Student: The target is adenosylcobinamide kinase from Eubacteriales: MLILVTGGSASGKSEYAEQCITMLHKGKNTLLYLATMQPYGEEGAARVEKHRKQRAQRHFDTLEWYQNLQEAPVPEHSDILLECMSNLAANEMFREEISPERIPVHIAECETRILDGVAHLLNACDNLVIVTNEVFSDTLSYDEFTLAYIQLLGHINAALAQMADEVVEVVYGIPVIHKQKAEIGEIKHETD

The starting minibinder is: GPPETFAEFLEEYKALAERFPEEAERLRALFGFDEDDPDEVPDEFSALRLVFHAKAKRLEANQ

In silico complex, binder last:
């Protein structure tokens, strides 16, 4: 089962996503936290260790994997919480210098690599919960690299929403369901 | 290179905000971080630091 959980920073999306994968989790499977936030310096290492300890208390194994998701060494029969797509997209997009003229080709290549990586996870796992962020551009006032990142993440989120069995947006800790499995007998005619 | 810690990011962000206040506010609004709390590292910090670095380089090149 694939659940896409979205929301702004500090929305409660991480807590909700953890509840989702825990509810789907079968005791036989590996409960895996896939961390995409790349650590930097001494502070980054301390943050990684603190999160590992907190997740171990909740029975998660942790895999830190920051790009090339298709190569991630995920166990068979795992239930995966991927946190987060926002960091993965940035890690992929900015892994090398980008010339402005290459932006359209570059973000298309990043999108393909990331979605191929998600397909790899889906083939290896029983359940996948992906945490992402919604970024909106209601203006053209951003620089071209920021606009490219917004476009890349938007395209990925749209593709994931099409693939997902459920799509949930968390707003101030409140889950808003945008997509779920069809409920037989609850689908009503639009006209009487 | 890109700032390695959130505290380093905030120092560079504030310097950018003095020169380009509208661009800085757009970045803050996009990621939703607290510019006054260096201990509250946002979950999307990898994205924030990389987008900020690219933005800052672009703004400096346009000077």
């Amino acid at each position: 089962m694939l659940i896409l959980v979205t929301g702004g920073s500090a929305s409660g999306k991480s807590e909700y996503a953890e509840q989702c994968i825990t509810m789907l989790h079968k005791g036989k499977n590996t409960l895996l936290y896939l961390a995409t936030m790349q650590p930097y310096g001494e502070e980054g290492a301390a943050r990684v260790e603190k999160h590992r300890k907190q997740r171990a208390q909740r029975h998660f194994d942790t895999l830190e994997w920051y790009q090339n998701l298709q190569e991630a060494p995920v166990p068979e029969h795992s239930d995966i919480l991927l946190e987060c797509m926002s960091n993965l997209a940035a890690n992929e997009m900015f892994r090398e210098e980008i010339s402005p003229e290459r932006i359209p080709v570059h973000i298309a290549e990043c999108e393909t690599r990331i979605l191929d990586g998600v397909a790899h996870l889906l083939n290896a796992c029983d359940n996948l919960v992906i945490v992402t962020n919604e970024v909106f551009s209601d203006t053209l006032s951003y620089d071209e690299f920021t606009l490219a990142y917004i476009q890349l993440l938007g395209h990925i989120n749209a593709a994931l929403a099409q693939m997902a069995d459920e799509v949930v947006e968390v707003v101030y800790g409140i889950p808003v369901i945008h997509k779920q499995k069809a409920e037989i007998g609850e689908i009503k005619h639009e006209t009487d | 290179g890109p700032p390695e810690t959130f505290a380093e990011f905030l120092e560079e962000y504030k310097a950018l905000a003095e020169r380009f206040p509208e661009e800085a506010e757009r970045l803050r609004a996009l990621f939703g971080f607290d510019e006054d709390d260096p201990d509250e590292v946002p979950d999307e910090f990898s994205a924030l630091r990389l987008v900020f670095h690219a933005k800052a380089k672009r703004l400096e090149a346009n000077q």

Tutor: Every structure and outcome here is computed, not measured.

Student: The binder's Phe31 rests against target Tyr149, while its Arg58 salt-bridges target Glu144 and touches Phe145. Is the variant with Phe31 to Tyr and Arg58 to Gln a stronger binder?

Tutor: No, it's predicted to be far weaker, with no reliable pose. Either the added hydroxyl or the lost charge could be responsible.

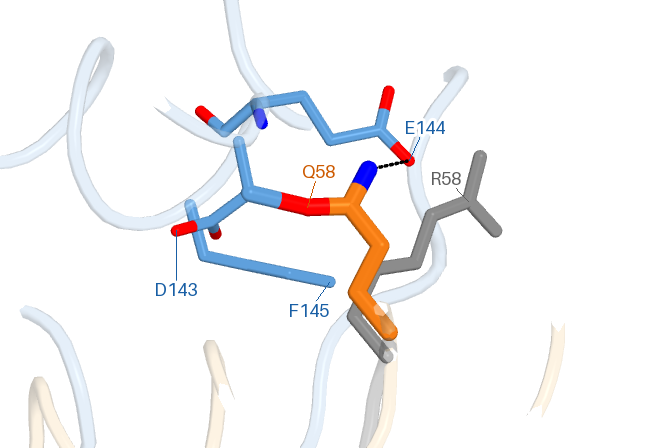
Arg58 to Gln near target Glu144 and Phe145, with the old side chain gray, the new orange and target residues blue. In every panel, a dashed line is a polar contact in that particular model; only those that persist from model to model count as bonds in the text.

Student: Binder Glu44 pairs with target Lys13 and contacts Ser86. Up, down, or flat: binding after Glu44 to Ala?

Tutor: Flat, as modelled. Alanine only grazes target Ser86, Asn87 and Asn133, but binder Asp43 takes over the salt bridge, which may compensate.

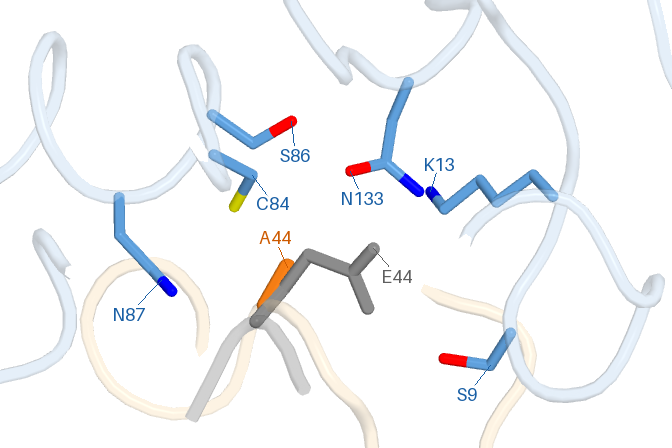
Glu44 to Ala near target Lys13 and Ser86.

Student: Binder Thr5 brushes the target's Tyr40 and Glu43. Does Thr5 to Lys make a better binder?

Tutor: No, a much worse one by prediction. No dependable pose emerges, and threonine's faint contacts don't explain why.

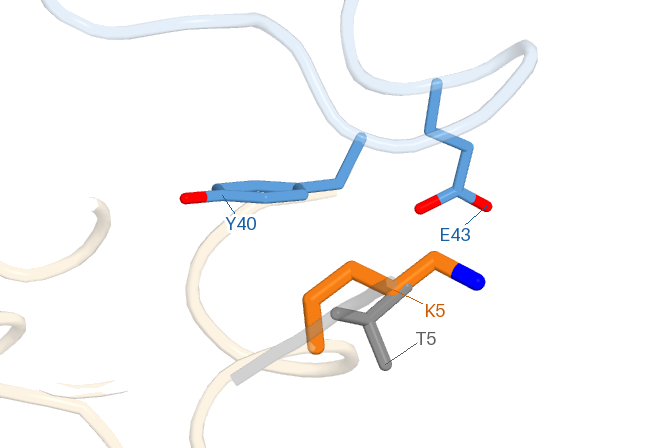
Thr5 to Lys near target Tyr40 and Glu43.

Student: Binder Ala47 hydrogen-bonds through its backbone to target Asn87. Does Ala47 to Val improve affinity?

Tutor: No, predicted affinity drops sharply, and the placement becomes uncertain. Branched valine probably needs more room than this spot allows.

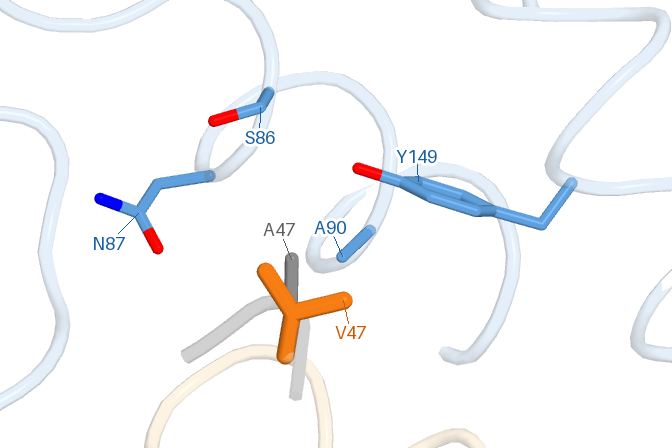
Ala47 to Val near target Asn87 and Tyr149.

Student: Next to the lightly engaged Thr5, binder Phe6 has no steady target contact. Would Thr5 to Tyr with Phe6 to Asn improve our hit?

Tutor: No, a predicted setback, without a trustworthy pose. Phe6 might support the binder's own fold, but the mutations aren't separated.

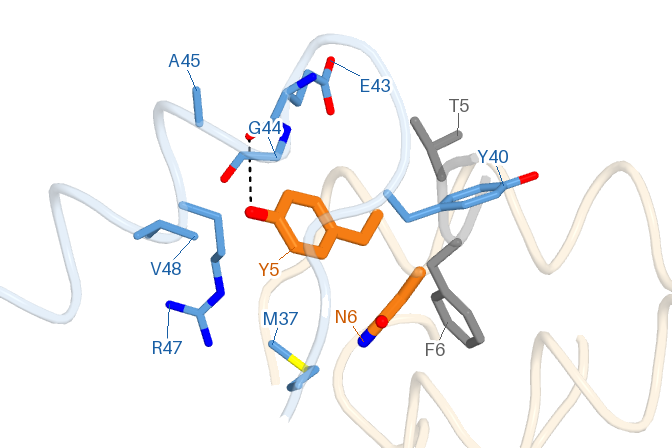
Thr5 to Tyr and Phe6 to Asn near target Met37, Tyr40 and Arg47.

Student: Binder Arg26 hydrogen-bonds to target Ser141 and touches Tyr142. Binder Asp43 sits near target Glu83, its backbone bonded to Asn87. Is the variant with Arg26 to Ala and Asp43 to Glu stronger?

Tutor: Yes, it's predicted stronger and becomes the current lead. Ala26 gives up the hydrogen bond, while the longer Glu43 reaches target Ser14, though still near Glu83's like charge. That new hydrogen bond may help, but neither mutation is tested alone.

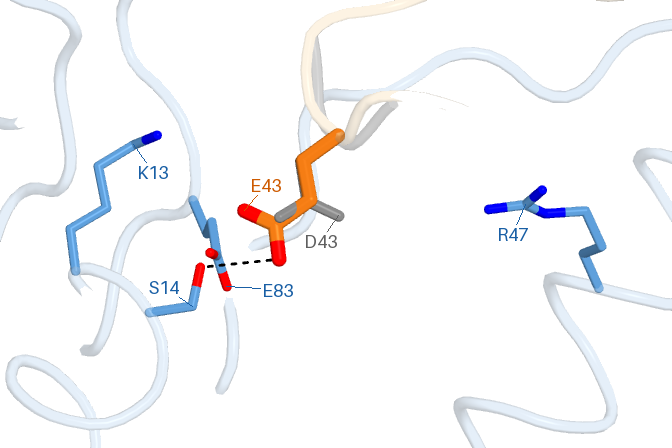
Asp43 to Glu near target Ser14 and Glu83.

Student: Binder Glu44 pairs with target Lys13, and binder Leu50 lies against target Ala90 and Phe94. Up, down, or flat after Glu44 to Ile with Leu50 to Phe?

Tutor: Far down in the prediction, with no credible pose. Alanine at 44 is tolerated, so isoleucine's branching or phenylalanine's bulk seems likelier than lost charge alone.

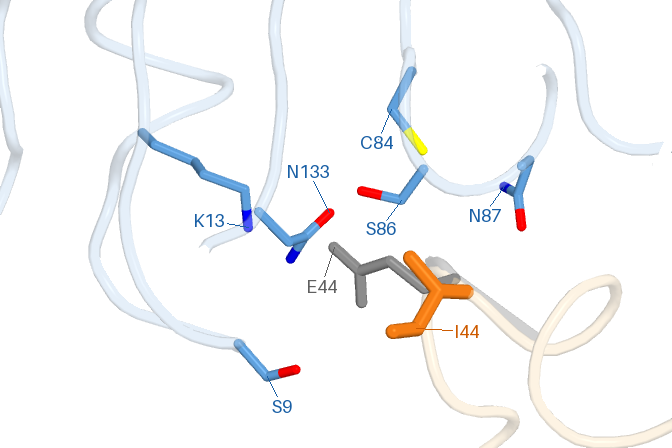
Glu44 to Ile near target Lys13 and Ser86.

Student: Binder Leu27 has no steady target partner, and Ser46 touches target Met37 and Asn87. Do Leu27 to Phe and Ser46 to Asp make a better binder?

Tutor: Yes, they're predicted to, and both carry forward. Phe27 skims target Tyr142, while Asp46, near the start of the third helix, hydrogen-bonds to target Tyr40, Asn91 and the Gln38 backbone. A carboxylate plausibly suits these donors, though Phe27 may contribute too.

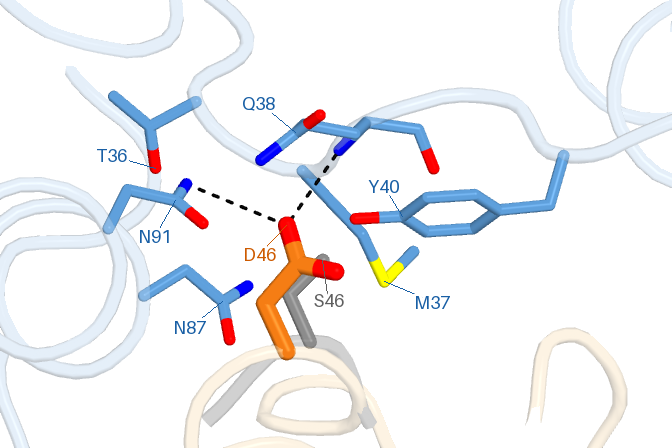
Ser46 to Asp near target Gln38, Tyr40 and Asn91.

Student: Glu4, in the binder's opening loop, leans on target Tyr40. Could you tell me whether Glu4 to Arg improves affinity?

Tutor: No, computed affinity is steady, so Glu4 stays. Arginine meets the same ring, suggesting that charge matters little here.

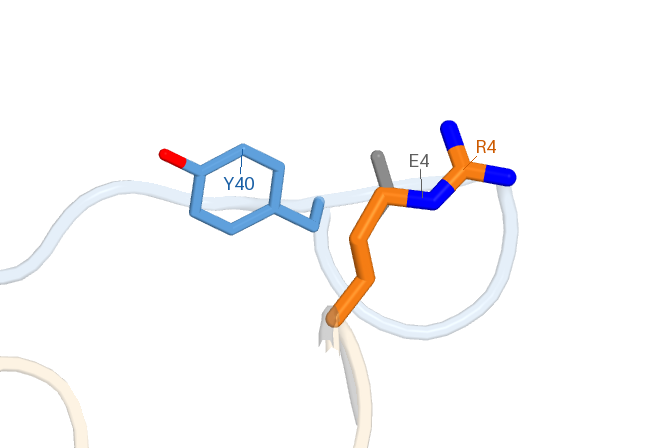
Glu4 to Arg near target Tyr40.

Student: Binder Glu23 grazes target Ser141, and binder Lys55 salt-bridges target Asp143. Would swapping the current lead for Glu23 to Gln with Lys55 to Glu improve our hit?

Tutor: No, a modelled setback. Gln23 has no steady contact, and Glu55 hydrogen-bonds to target Thr146 but loses the salt bridge. Placing an acid beside Asp143 is the likely cost, though it isn't isolated.

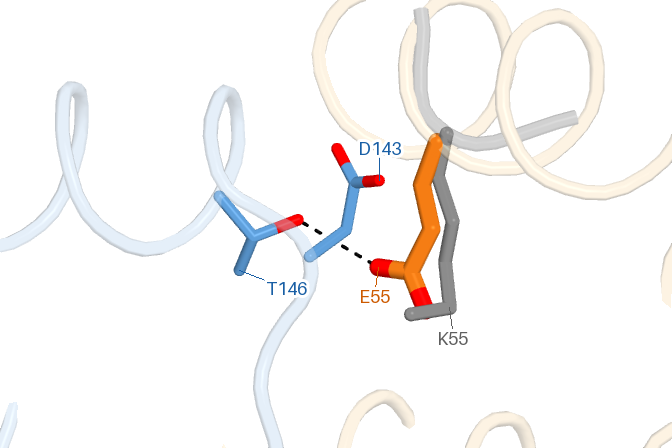
Lys55 to Glu near target Asp143 and Thr146.

Student: Glu12, in the binder's first helix, makes no steady target contact. Is the Glu12 to Arg variant a stronger binder?

Tutor: Yes, stronger by prediction, and it becomes the current lead. Arg12 also stays off the target, but binder Pro2 now touches target Gly41, and binder Pro3 meets Tyr40 and bonds backbone to backbone with Gly41. Binder Arg49 lets go of Tyr40. The effect looks indirect, perhaps through repositioning of the opening loop.

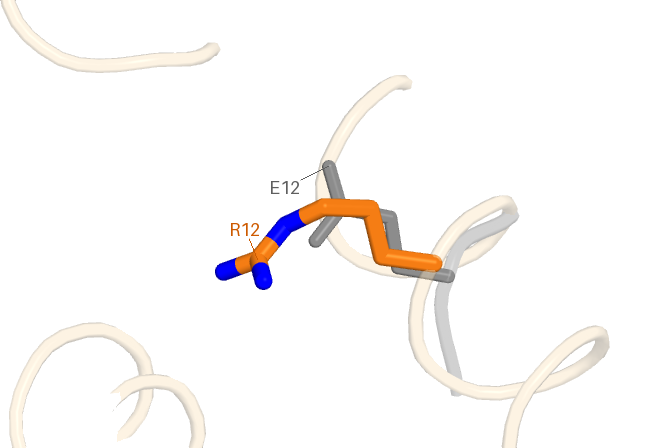
Glu12 to Arg, with no target residue close enough to draw.

Student: Binder Glu44 now engages target Ser9, Lys13 and Ser86, while Leu50 contacts target Ala90, Asn91 and Phe94. Up, down, or flat after Glu44 to Arg with Leu50 to Phe?

Tutor: Steeply down, as computed, with the pose unresolved. Arginine may repel Lys13. Both variants carrying Phe50 fare badly, which suggests crowding, but both also change position 44.

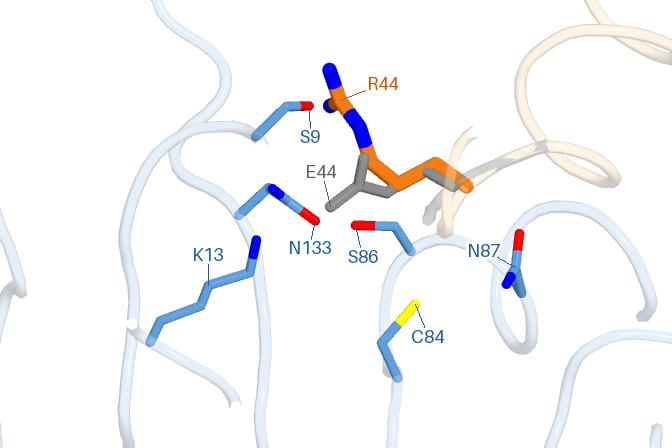
Glu44 to Arg near target Ser9 and Lys13.

Student: Binder Phe31 still rests against target Tyr149. Does Phe31 to Tyr alone make a better binder?

Tutor: No, it's expected to be far worse, with no reliable placement. The hydroxyl may crowd the site or be buried without a partner. This could account for the earlier loss alongside Arg58 to Gln, whose own effect remains unknown.

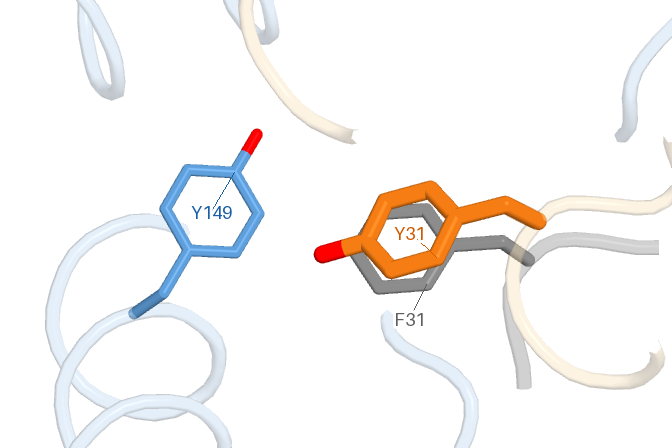
Phe31 to Tyr near target Tyr149.

Student: Binder Pro2 touches target Gly41, and binder Phe27 skims target Tyr142. Do Pro2 to Thr and Phe27 to Ala improve affinity?

Tutor: No, predicted affinity falls a long way. Neither new residue holds a target contact, and binder Pro3 loses target Tyr40 and Gly41, although binder Arg49 regains Tyr40. Proline may stiffen the loop, and Phe27 may brace the binder's core.

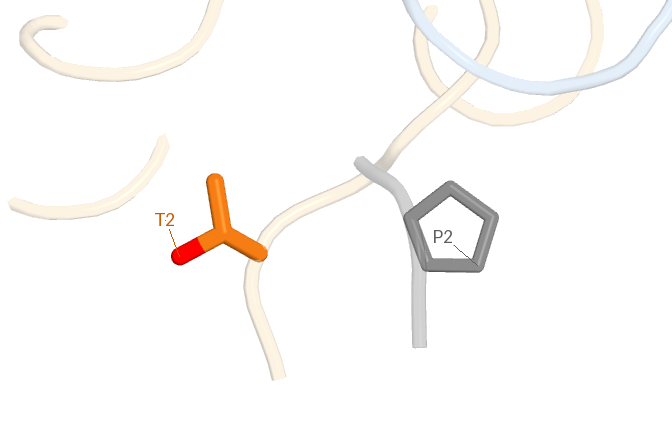
Pro2 to Thr, with the old binder laid onto the new pose and no target residue close enough to draw.

Student: Binder Pro2 sits on target Gly41, and binder Glu43 hydrogen-bonds to target Ser14. Would Pro2 to His with Glu43 to Phe improve our hit?

Tutor: No, a large predicted setback. His2 has no steady contact, and binder Pro3 loses its backbone bond. Phe43 lies against target Glu83 and Cys84 but forfeits the Ser14 bond. Either loss could matter.

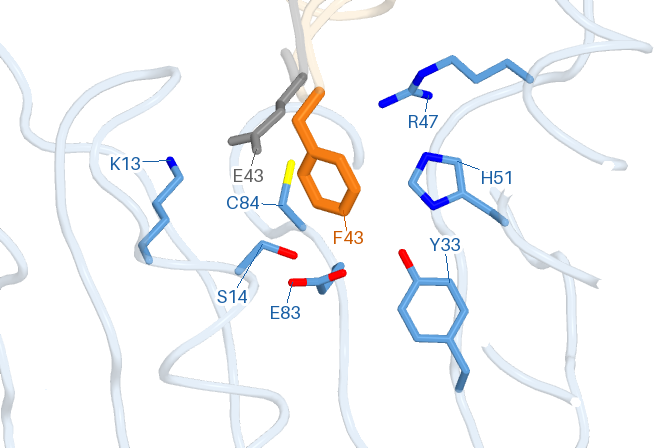
Glu43 to Phe near target Ser14, Glu83 and Cys84.

Student: Which design comes out best overall?

Tutor: The one carrying Glu12 to Arg, Arg26 to Ala, Leu27 to Phe, Asp43 to Glu and Ser46 to Asp, predicted to bind far better than the start: GPPETFAEFLERYKALAERFPEEAEAFRALFGFDEDDPDEVPEEFDALRLVFHAKAKRLEANQ

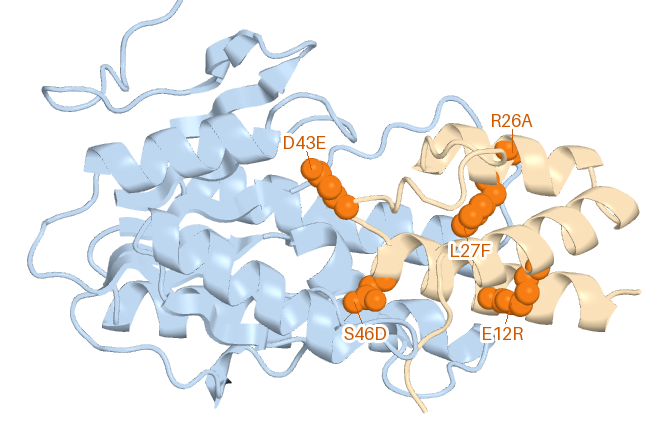
The final complex, target pale blue and binder pale orange, with side chains that differ from the start as orange spheres.

Student: What does this target want from a binder?

Tutor: The predictions favor a polar anchor beside a closely fitted hydrophobic patch. The binder's Glu43 bonds to target Ser14, its Asp46 to target Gln38 and Asn91, and its backbone to target Asn87. Binder Glu44 pairs with target Lys13, though alanine serves about as well in the starting design.

In the patch, binder Leu30, Phe31, Ala47, Leu50, Val51 and Ala54 cover a surface including target Phe94, Val135 and Tyr149. Nearby, binder Lys55, Lys57 and Arg58 meet target Asp143, Glu97 and Glu144, which favors positive side chains. The predictions also favor keeping the binder's Arg12 and, less certainly, Pro2 and Phe27.

They argue against Lys5, Tyr31 or Val47 in the binder, each very costly alone. Phe43, Ile44 or Arg44, Phe50 and Glu55 also look unfavorable, but that evidence comes only from paired mutations.